# Mutations in a nanobody against RecX

The starting design was a 124-residue nanobody modelled against the regulatory protein RecX from Actinomycetota, with CDR2 lying across helices and CDR3 reaching toward neighbouring loops.

Target sequence: MSARTPAGRVLSEQPEDSPTAVDQAADPLAVAREIALRQLTVRARSRQELAKALARKGVPEATAEQVLDRLTEVGLIDDAAFARDWLAAGGRRQRSRRALMAELGEKGVDREIIQDAVAELDSDQDYAVARAYAERKAVSLARLEPQVRYRRLTGALARRGFPSSVVAQVAREVLADLDVLDGGELEV

Starting nanobody: DVQLVESGGGLVQPGGSLRLSCAASGFTINSYTTGWFRQAPGKEREFIGAILRGDVTPYYAVSEKGRFTISRDNSKNTLYLQMNSLRPEDTAVYYCAALDPSGGGSLPEGFAYWGQGTLVTVSS

Folding the sequences together gives this model.
């Protein structure tokens, strides 16, 4: 028995084998906090995963909510970050986007948070794809007049279905970079 | 800039004690969750414990055996690790770290700011 919990002001008498009742002599918030932090030393958790762990240990709902709110305040619970990380990791292992979203729902992450995380991932990908295409396309436009380059580049991006804000931003950035490379000078 | 600088490492005999310090600069130490980690040669970094921002009571990893005590002195902007009854297997580089409150994640993985480490060698 390497982990010994001697009788102390805030600790109950026995660790893993004990009933999960919160001892009246111990600080209930401190006990609940330790249960939640133990889960977080293993891996990131959604708020609902931690709420279920606290409920299984017999922590009253009001006490659990106070602990979960505190852990959210200090940054150890963040369902938005959890969802983004879950989607990114699953994407790297080439798992279905739909399956990953369903798993997040089963873990209690709000639908709006899941949708925002998906939209953020898609927006980042749209910009990266549009930028790469525009850089390649701009090389073929280098001999044209500047105003023709812009019209052609924005038209090509729009035909590929990128959002208009992405089209305008990418075209401006890529053509500005091309002007610098072609010896076009930035004015002081 | 957030900086953490560990000190107090060195050579100590088995059964001895050592107190490590982690001086914080660029932030108020009480405003961040701060903690201690160690990495023995050839092993993964191991979480020892932390004090949550604004709290006074440390949380220790389940594997901690009660020989180490974490404390914080807000007036000196410093986190401490008191190590007692040291054993050869405690030989490691000891790191101080601070949690990024915007980062989320697990206790080990949510720590974004790290010191350079201080070597503790326990040998006869």
């Amino acid at each position: 028995m390497s982990a010994r919990t001697p009788a102390g002001r805030v600790l109950s008498e026995q660790p893993e084998d004990s009933p999960t009742a919160v001892d009246q002599a111990a600080d209930p918030l401190a006990v609940a906090r330790e249960i939640a932090l133990r889960q977080l030393t293993v891996r990131a958790r959604s708020r609902q995963e931690l709420a279920k762990a606290l409920a299984r240990k017999g922590v009253p709902e009001a006490t659990a909510e106070q602990v979960l709110d505190r852990l959210t305040e200090v940054g150890l619970i963040d369902d938005a970050a959890f969802a983004r990380d879950w989607l990114a990791a699953g994407g790297r292992r080439q798992r279905s986007r739909r399956a990953l979203m369903a798993e997040l729902g089963e873990k209690g992450v709000d639908r709006e948070i899941i949708q925002d995380a998906v939209a953020e991932l898609d927006s980042d990908q749209d910009y990266a794809v549009a930028r790469a295409y525009a850089e390649r396309k701009a090389v073929s436009l280098a001999r044209l007049e500047p105003q023709v380059r812009y019209r052609r580049l924005t038209g090509a991006l729009a035909r590929r279905g990128f959002p208009s804000s992405v089209v305008a931003q990418v075209a401006r950035e890529v053509l500005a970079d091309l002007d610098v490379l072609d010896g076009g000078e930035l004015e002081v | 800039d957030v900086q953490l600088v560990e000190s107090g490492g060195g050579l100590v005999q088995p059964g001895g004690s050592l107190r490590l310090s982690c001086a914080a600069s660029g932030f108020t130490i009480n405003s961040y969750t701060t903690g201690w980690f160690r990495q023995a040669p050839g092993k993964e970094r191991e979480f020892i414990g932390a004090i949550l921002r604004g709290d006074v009571t440390p949380y220790y990893a389940v594997s901690e055996k009660g020989r180490f005590t974490i404390s914080r002195d807000n007036s000196k902007n410093t986190l401490y690790l008191q190590m007692n009854s040291l054993r050869p297997e405690d030989t490691a580089v000891y790191y101080c770290a601070a949690l990024d409150p915007s980062g989320g994640g697990s206790l080990p993985e949510g720590f974004a700011y790290w010191g350079q480490g201080t070597l503790v060698t326990v040998s006869s």

Numbering runs sequentially along each chain rather than following an antibody scheme. Nothing was measured at the bench: all structures and outcomes were computed predictions.

In CDR2, Asp55 formed salt bridges with RecX Arg33 and Arg70, while Arg53 met the target's Arg70, Glu73 and Val74. The nanobody's Leu52 rested on RecX Leu37, and its Tyr59 lay along the target helix from Glu34 to Thr41. In CDR3, Gly104 and Leu107 made backbone hydrogen bonds to RecX Gly75 and Leu40, respectively. Framework residues Phe47 and Val62 leaned on the target's Thr41 and Arg38.

## G103Y

Gly103 in CDR3 only grazed RecX Ala81. With tyrosine in its place, the candidate ranked about level with the start, which remained the current lead.

The pose shifted, but Tyr103 found no lasting partner on the target. A large ring probably offers little without a surface to cover.

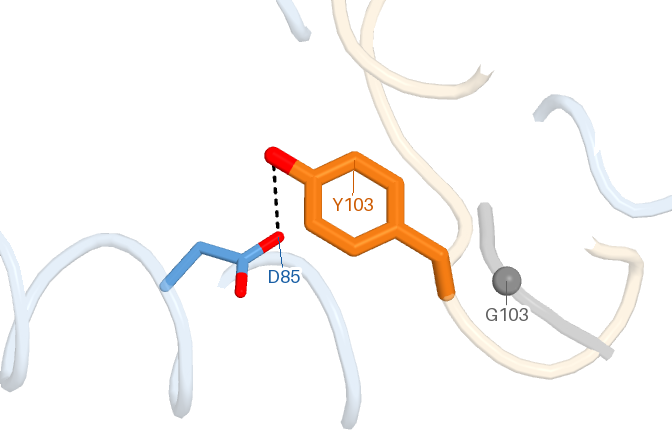
G103Y is shown near RecX Asp85, with the old side chain in gray, the new one in orange and target residues in blue. Dashes in these pictures mark polar contacts in a single prediction; some don't hold up in repeat predictions, and the text doesn't count them.

## S106G

This mutation removed the side chain of Ser106, a CDR3 residue resting against RecX Arg43. The score was essentially unchanged, and serine stayed.

Gly106 made a backbone hydrogen bond to the target's Leu76, and the nanobody's Leu99 picked up RecX Gly75. These gains may have offset the lost packing.

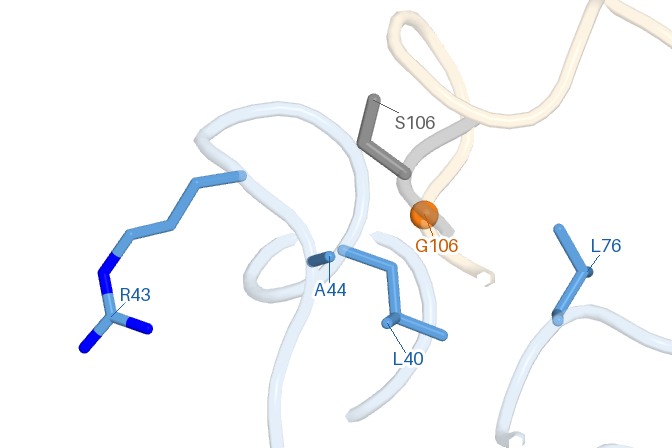
S106G is shown with RecX Leu40, Arg43, Ala44 and Leu76.

## Y59E and G105D

Tyr59 in CDR2 had covered RecX Glu34, Leu37 and Thr41 and hydrogen-bonded to the backbone of Arg38. Gly105 in CDR3 had brushed the target's Leu40, Ala44, Gly75 and Leu76. Making both positions acidic gave a candidate that ranked far lower, and it was dropped.

No reliable pose emerged. Losing an aromatic surface or adding a charge near the target's acidic residues could each have been costly, but their effects could not be separated.

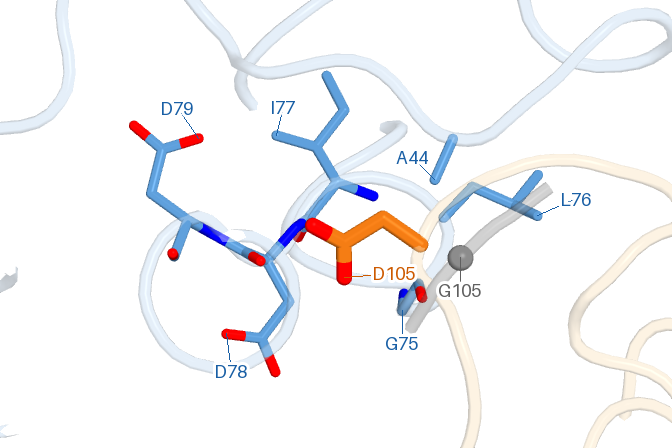
G105D is shown with the variant laid onto the earlier pose, beside RecX Ala44 and Gly75 through Asp79.

## G104S

Here serine replaced Gly104, whose backbone was hydrogen-bonded to that of RecX Gly75. By the score, the candidate was far inferior, so the start remained the current lead.

The nanobody could not be placed with confidence, leaving no contacts to explain why so small a change cost so much.

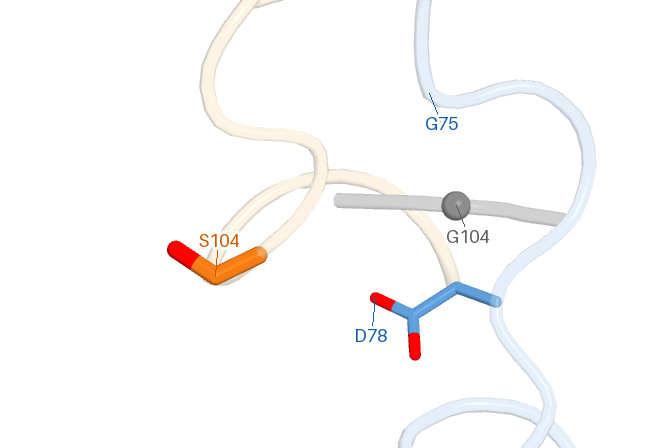
G104S is shown with the variant laid onto the earlier pose, near RecX Gly75 and Asp78.

## G103Y and P108L

Tyrosine again replaced Gly103, which had skimmed RecX Ala81, while leucine replaced Pro108, the CDR3 residue lying on the target's Thr41. The pair ranked higher than the start, and this candidate became the current lead.

In a shifted pose, Leu108 kept the contact with RecX Thr41, Tyr103 only brushed RecX Gly75, and Tyr59 gained interactions with the target's Leu37 and Arg38. Since G103Y alone had been neutral, the gain probably came from P108L or from the combination. Leucine has a freer backbone than proline and may have let the loop settle differently.

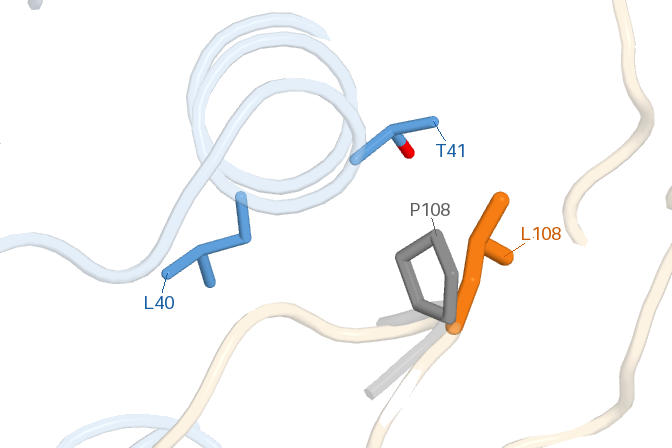
P108L is shown beside RecX Leu40 and Thr41.

## G104R

In the current lead, Gly104 made only glancing contact with RecX Ala44, Asp78, Ala81 and Asp85. Arginine at this position proved far superior by the score and was carried forward.

The pose moved again, with Arg104 lying against RecX Gly75 and Asp78 and forming a salt bridge to the latter. The nanobody's Gly105 gained a backbone hydrogen bond to RecX Gly75, although a few contacts elsewhere were lost. A long, positive side chain reaching a target carboxylate was the likeliest source of the gain.

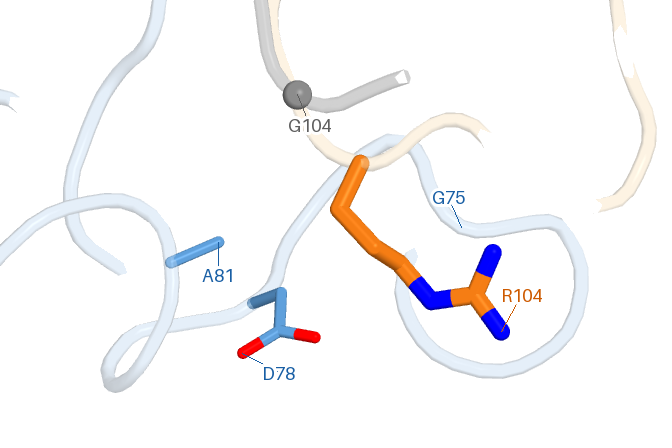
G104R is shown with RecX Gly75, Asp78 and Ala81, with the old binder laid onto the new pose.

## R53P

Arg53 in CDR2 touched RecX Val74, hydrogen-bonded to the backbone of Glu73, and used its own backbone to engage the target's Arg70. The proline candidate ranked far below the current lead and was set aside.

Pro53 retained the contacts with RecX Arg70 and Val74 but lost the bond to Glu73. The backbone bond between nanobody Gly105 and RecX Gly75 also disappeared. Proline cannot donate a hydrogen bond, and its rigid ring may also have strained CDR2.

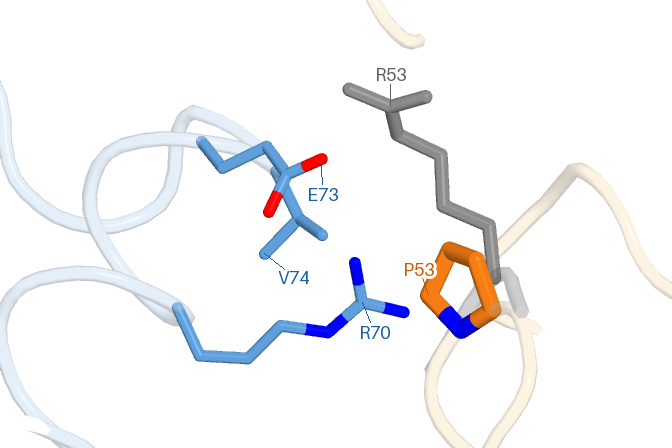
R53P is shown with RecX Arg70, Glu73 and Val74.

## G54Y

Tyrosine next replaced Gly54, a CDR2 residue in faint contact with RecX Arg70. The result was far inferior by the score, and glycine was retained.

Tyr54 made hardly any contact itself, while its neighbours lost theirs: Arg53 its hydrogen bond to RecX Glu73, and Asp55 its salt bridge to RecX Arg70. The bulky residue probably disturbed the loop shape that positioned both.

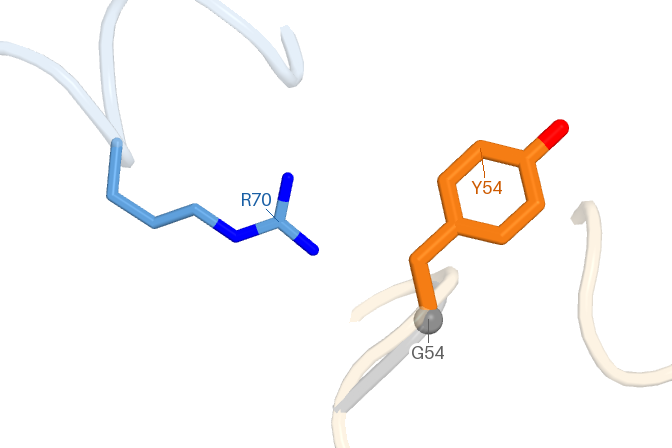
G54Y is shown near RecX Arg70, with the old binder laid onto the new pose.

## L99I

Leu99 in CDR3 scarcely reached RecX Leu76. Exchanging it for its isomer, isoleucine, produced a candidate that ranked higher and took over as the current lead.

Ile99 had no persistent target contact. The nanobody's Leu52 now reached RecX Leu76, while Thr57 lost its packing against RecX Arg33 and Tyr59 its hydrogen bond to RecX Thr41. The benefit may have been indirect, through loop packing, but the contacts did not clearly explain it.

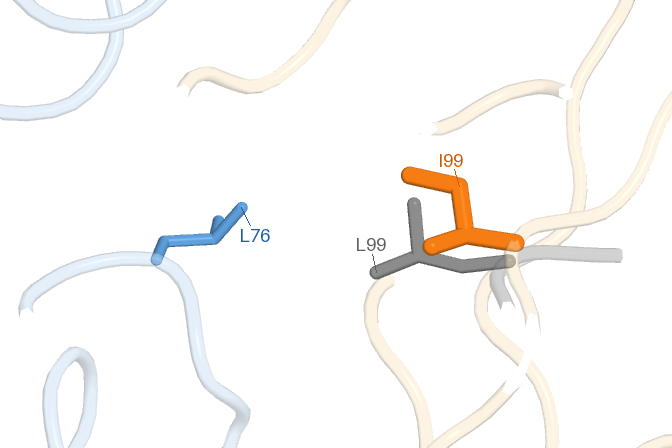
L99I is shown near RecX Leu76.

## Y59E and R104Y

Tyr59 now lay across RecX Glu34, Leu37 and Arg38, and Arg104 held the target's Gly75 and Asp78. With glutamate at 59 and tyrosine at 104, the candidate ranked far lower, and neither mutation was kept.

In the altered pose, Glu59 formed a salt bridge with RecX Arg33 and still touched Leu37. Tyr104 spread over the target's Ala44, Asp78, Ala81 and Phe82, but a neutral ring could not preserve the salt bridge to Asp78. The new contacts apparently did not repay what was lost, though neither mutation could be blamed individually.

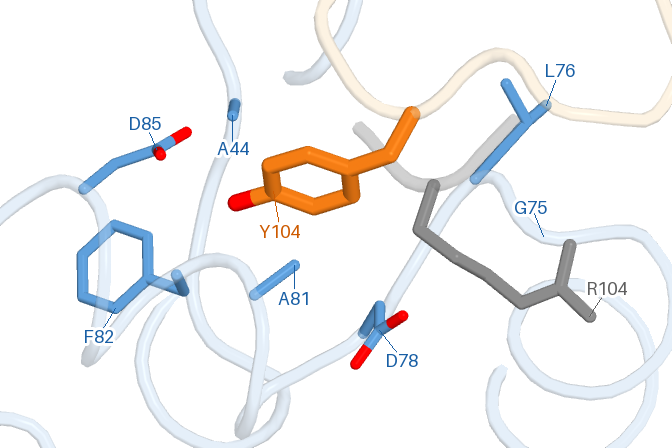
R104Y is shown among RecX residues including Ala44, Asp78, Ala81 and Phe82.

## G105K

Lysine replaced Gly105, which linked CDR3 to RecX Gly75 through a backbone hydrogen bond. The score placed this candidate far below the current lead, which stood.

The pose shifted and that bond vanished. Lys105 lay against the target's Asp85 but also came close to its Arg92, so repulsion between positive charges may have added to the loss.

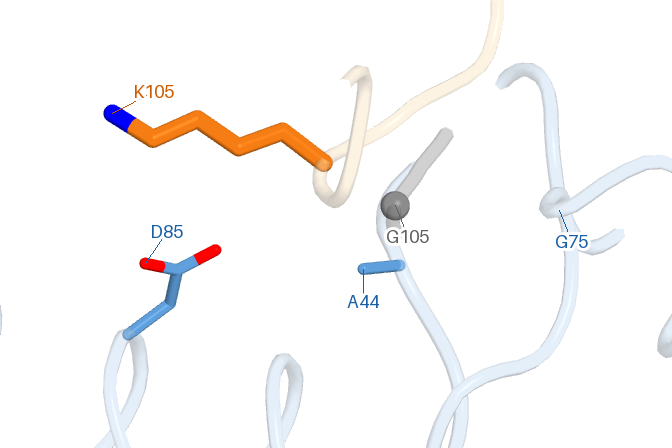
G105K is shown with RecX Ala44, Gly75 and Asp85.

## G105W

The same glycine, with its backbone link to RecX Gly75, was changed to tryptophan. This candidate was far inferior by the score and was discarded.

Trp105 covered the target's Ala44, Ala81 and Asp85 in a changed pose, but the backbone bond was again missing. Because tryptophan is neutral, charge alone seemed unlikely to explain this position's sensitivity.

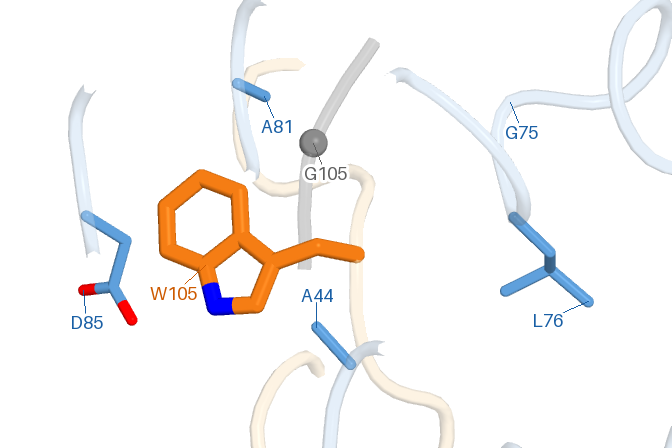
G105W is shown with RecX Ala44, Gly75, Leu76, Ala81 and Asp85.

## G105A

Alanine added just a methyl group to Gly105, the backbone partner of RecX Gly75. The candidate ranked far lower, leaving the current lead in place.

Ala105 merely grazed the target's Ala44, the pose moved, and the hydrogen bond was lost once more. Three very different side chains had the same effect, suggesting that the position needed either glycine's close approach or its unusual backbone angles.

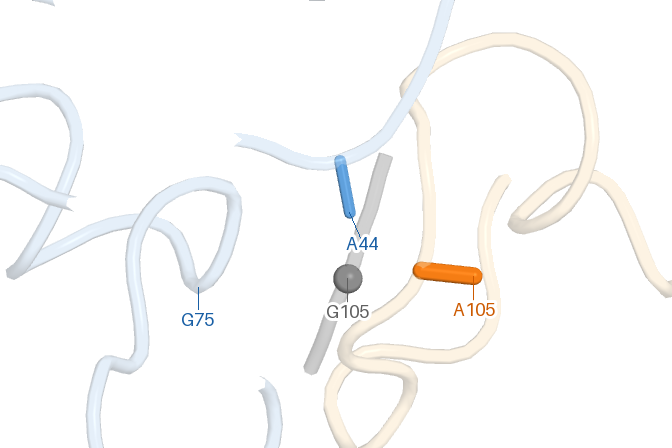
G105A is shown beside RecX Ala44 and Gly75.

## R104G

Arg104, which rested on RecX Gly75 and paired with Asp78, was returned to glycine. By the score, the reversion was far inferior, so arginine stayed.

In the resulting pose, Gly104 only skimmed the target's Gly75, Asp78 and Ala81. Extra hydrogen bonds from the nanobody's Tyr59 and Tyr60 did not compensate, supporting the inference that arginine's charge and reach mattered.

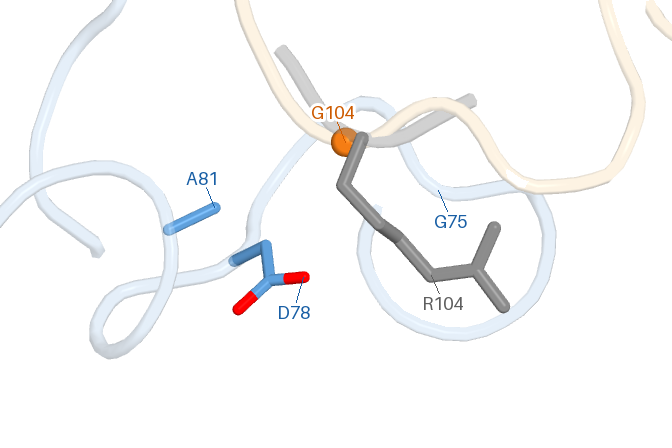
R104G is shown with RecX Gly75, Asp78 and Ala81.

## D55K

Asp55 in CDR2 bridged RecX Arg33 and Arg70, and lysine reversed its charge. The candidate ranked far lower and was not adopted.

No dependable pose was obtained. The likely cause was electrostatic, since a positive side chain would be repelled by the arginines that had attracted aspartate.

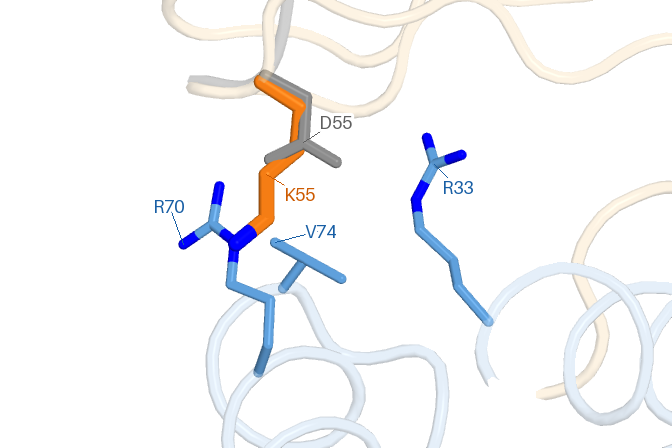
D55K is shown with the variant laid onto the earlier pose, near RecX Arg33, Arg70 and Val74.

## The final design: L99I, G103Y, G104R and P108L

The best design overall carried these four mutations. It ranked far higher than the start, and its interface was predicted with confidence.

Final nanobody: DVQLVESGGGLVQPGGSLRLSCAASGFTINSYTTGWFRQAPGKEREFIGAILRGDVTPYYAVSEKGRFTISRDNSKNTLYLQMNSLRPEDTAVYYCAAIDPSYRGSLLEGFAYWGQGTLVTVSS

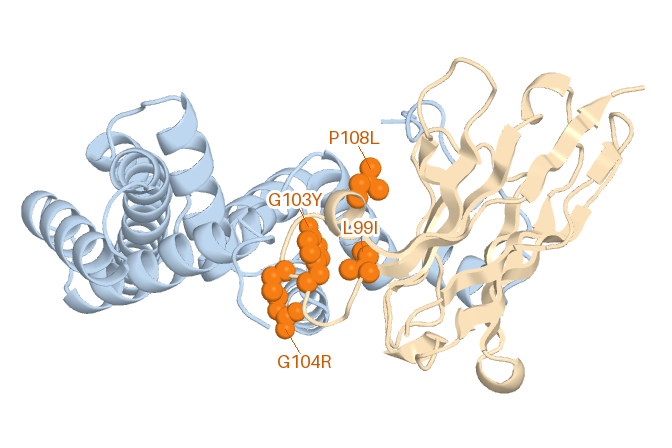
The final complex is shown with RecX in pale blue, the nanobody in pale orange and the side chains that differ from the start as orange spheres.

## What RecX wants from a binder

The predictions favored complementary charges on both loops: an acidic residue at nanobody position 55, facing RecX Arg33 and Arg70, and arginine at 104, facing RecX Asp78. Hydrophobic and aromatic side chains supplied much of the packing, with Leu52 on the target's Leu37 and Leu76, Tyr59 along its Glu34 to Arg38 stretch, Leu107 on its Leu76 and Leu108 on its Thr41. Isoleucine was preferred to leucine at 99, probably indirectly, whereas Tyr103 showed no benefit by itself.

They also favored preserving hydrogen bonds to the target's backbone, from Arg53 to RecX Glu73 and from Gly105 to RecX Gly75, with Leu107 holding a further link to RecX Leu40. They argued against a side chain at 105, proline at 53, a bulky ring at 54, a positive charge at 55, and serine or glycine at 104. Glutamate at 59 and tyrosine at 104 were also suspect, although they appeared only in double mutants.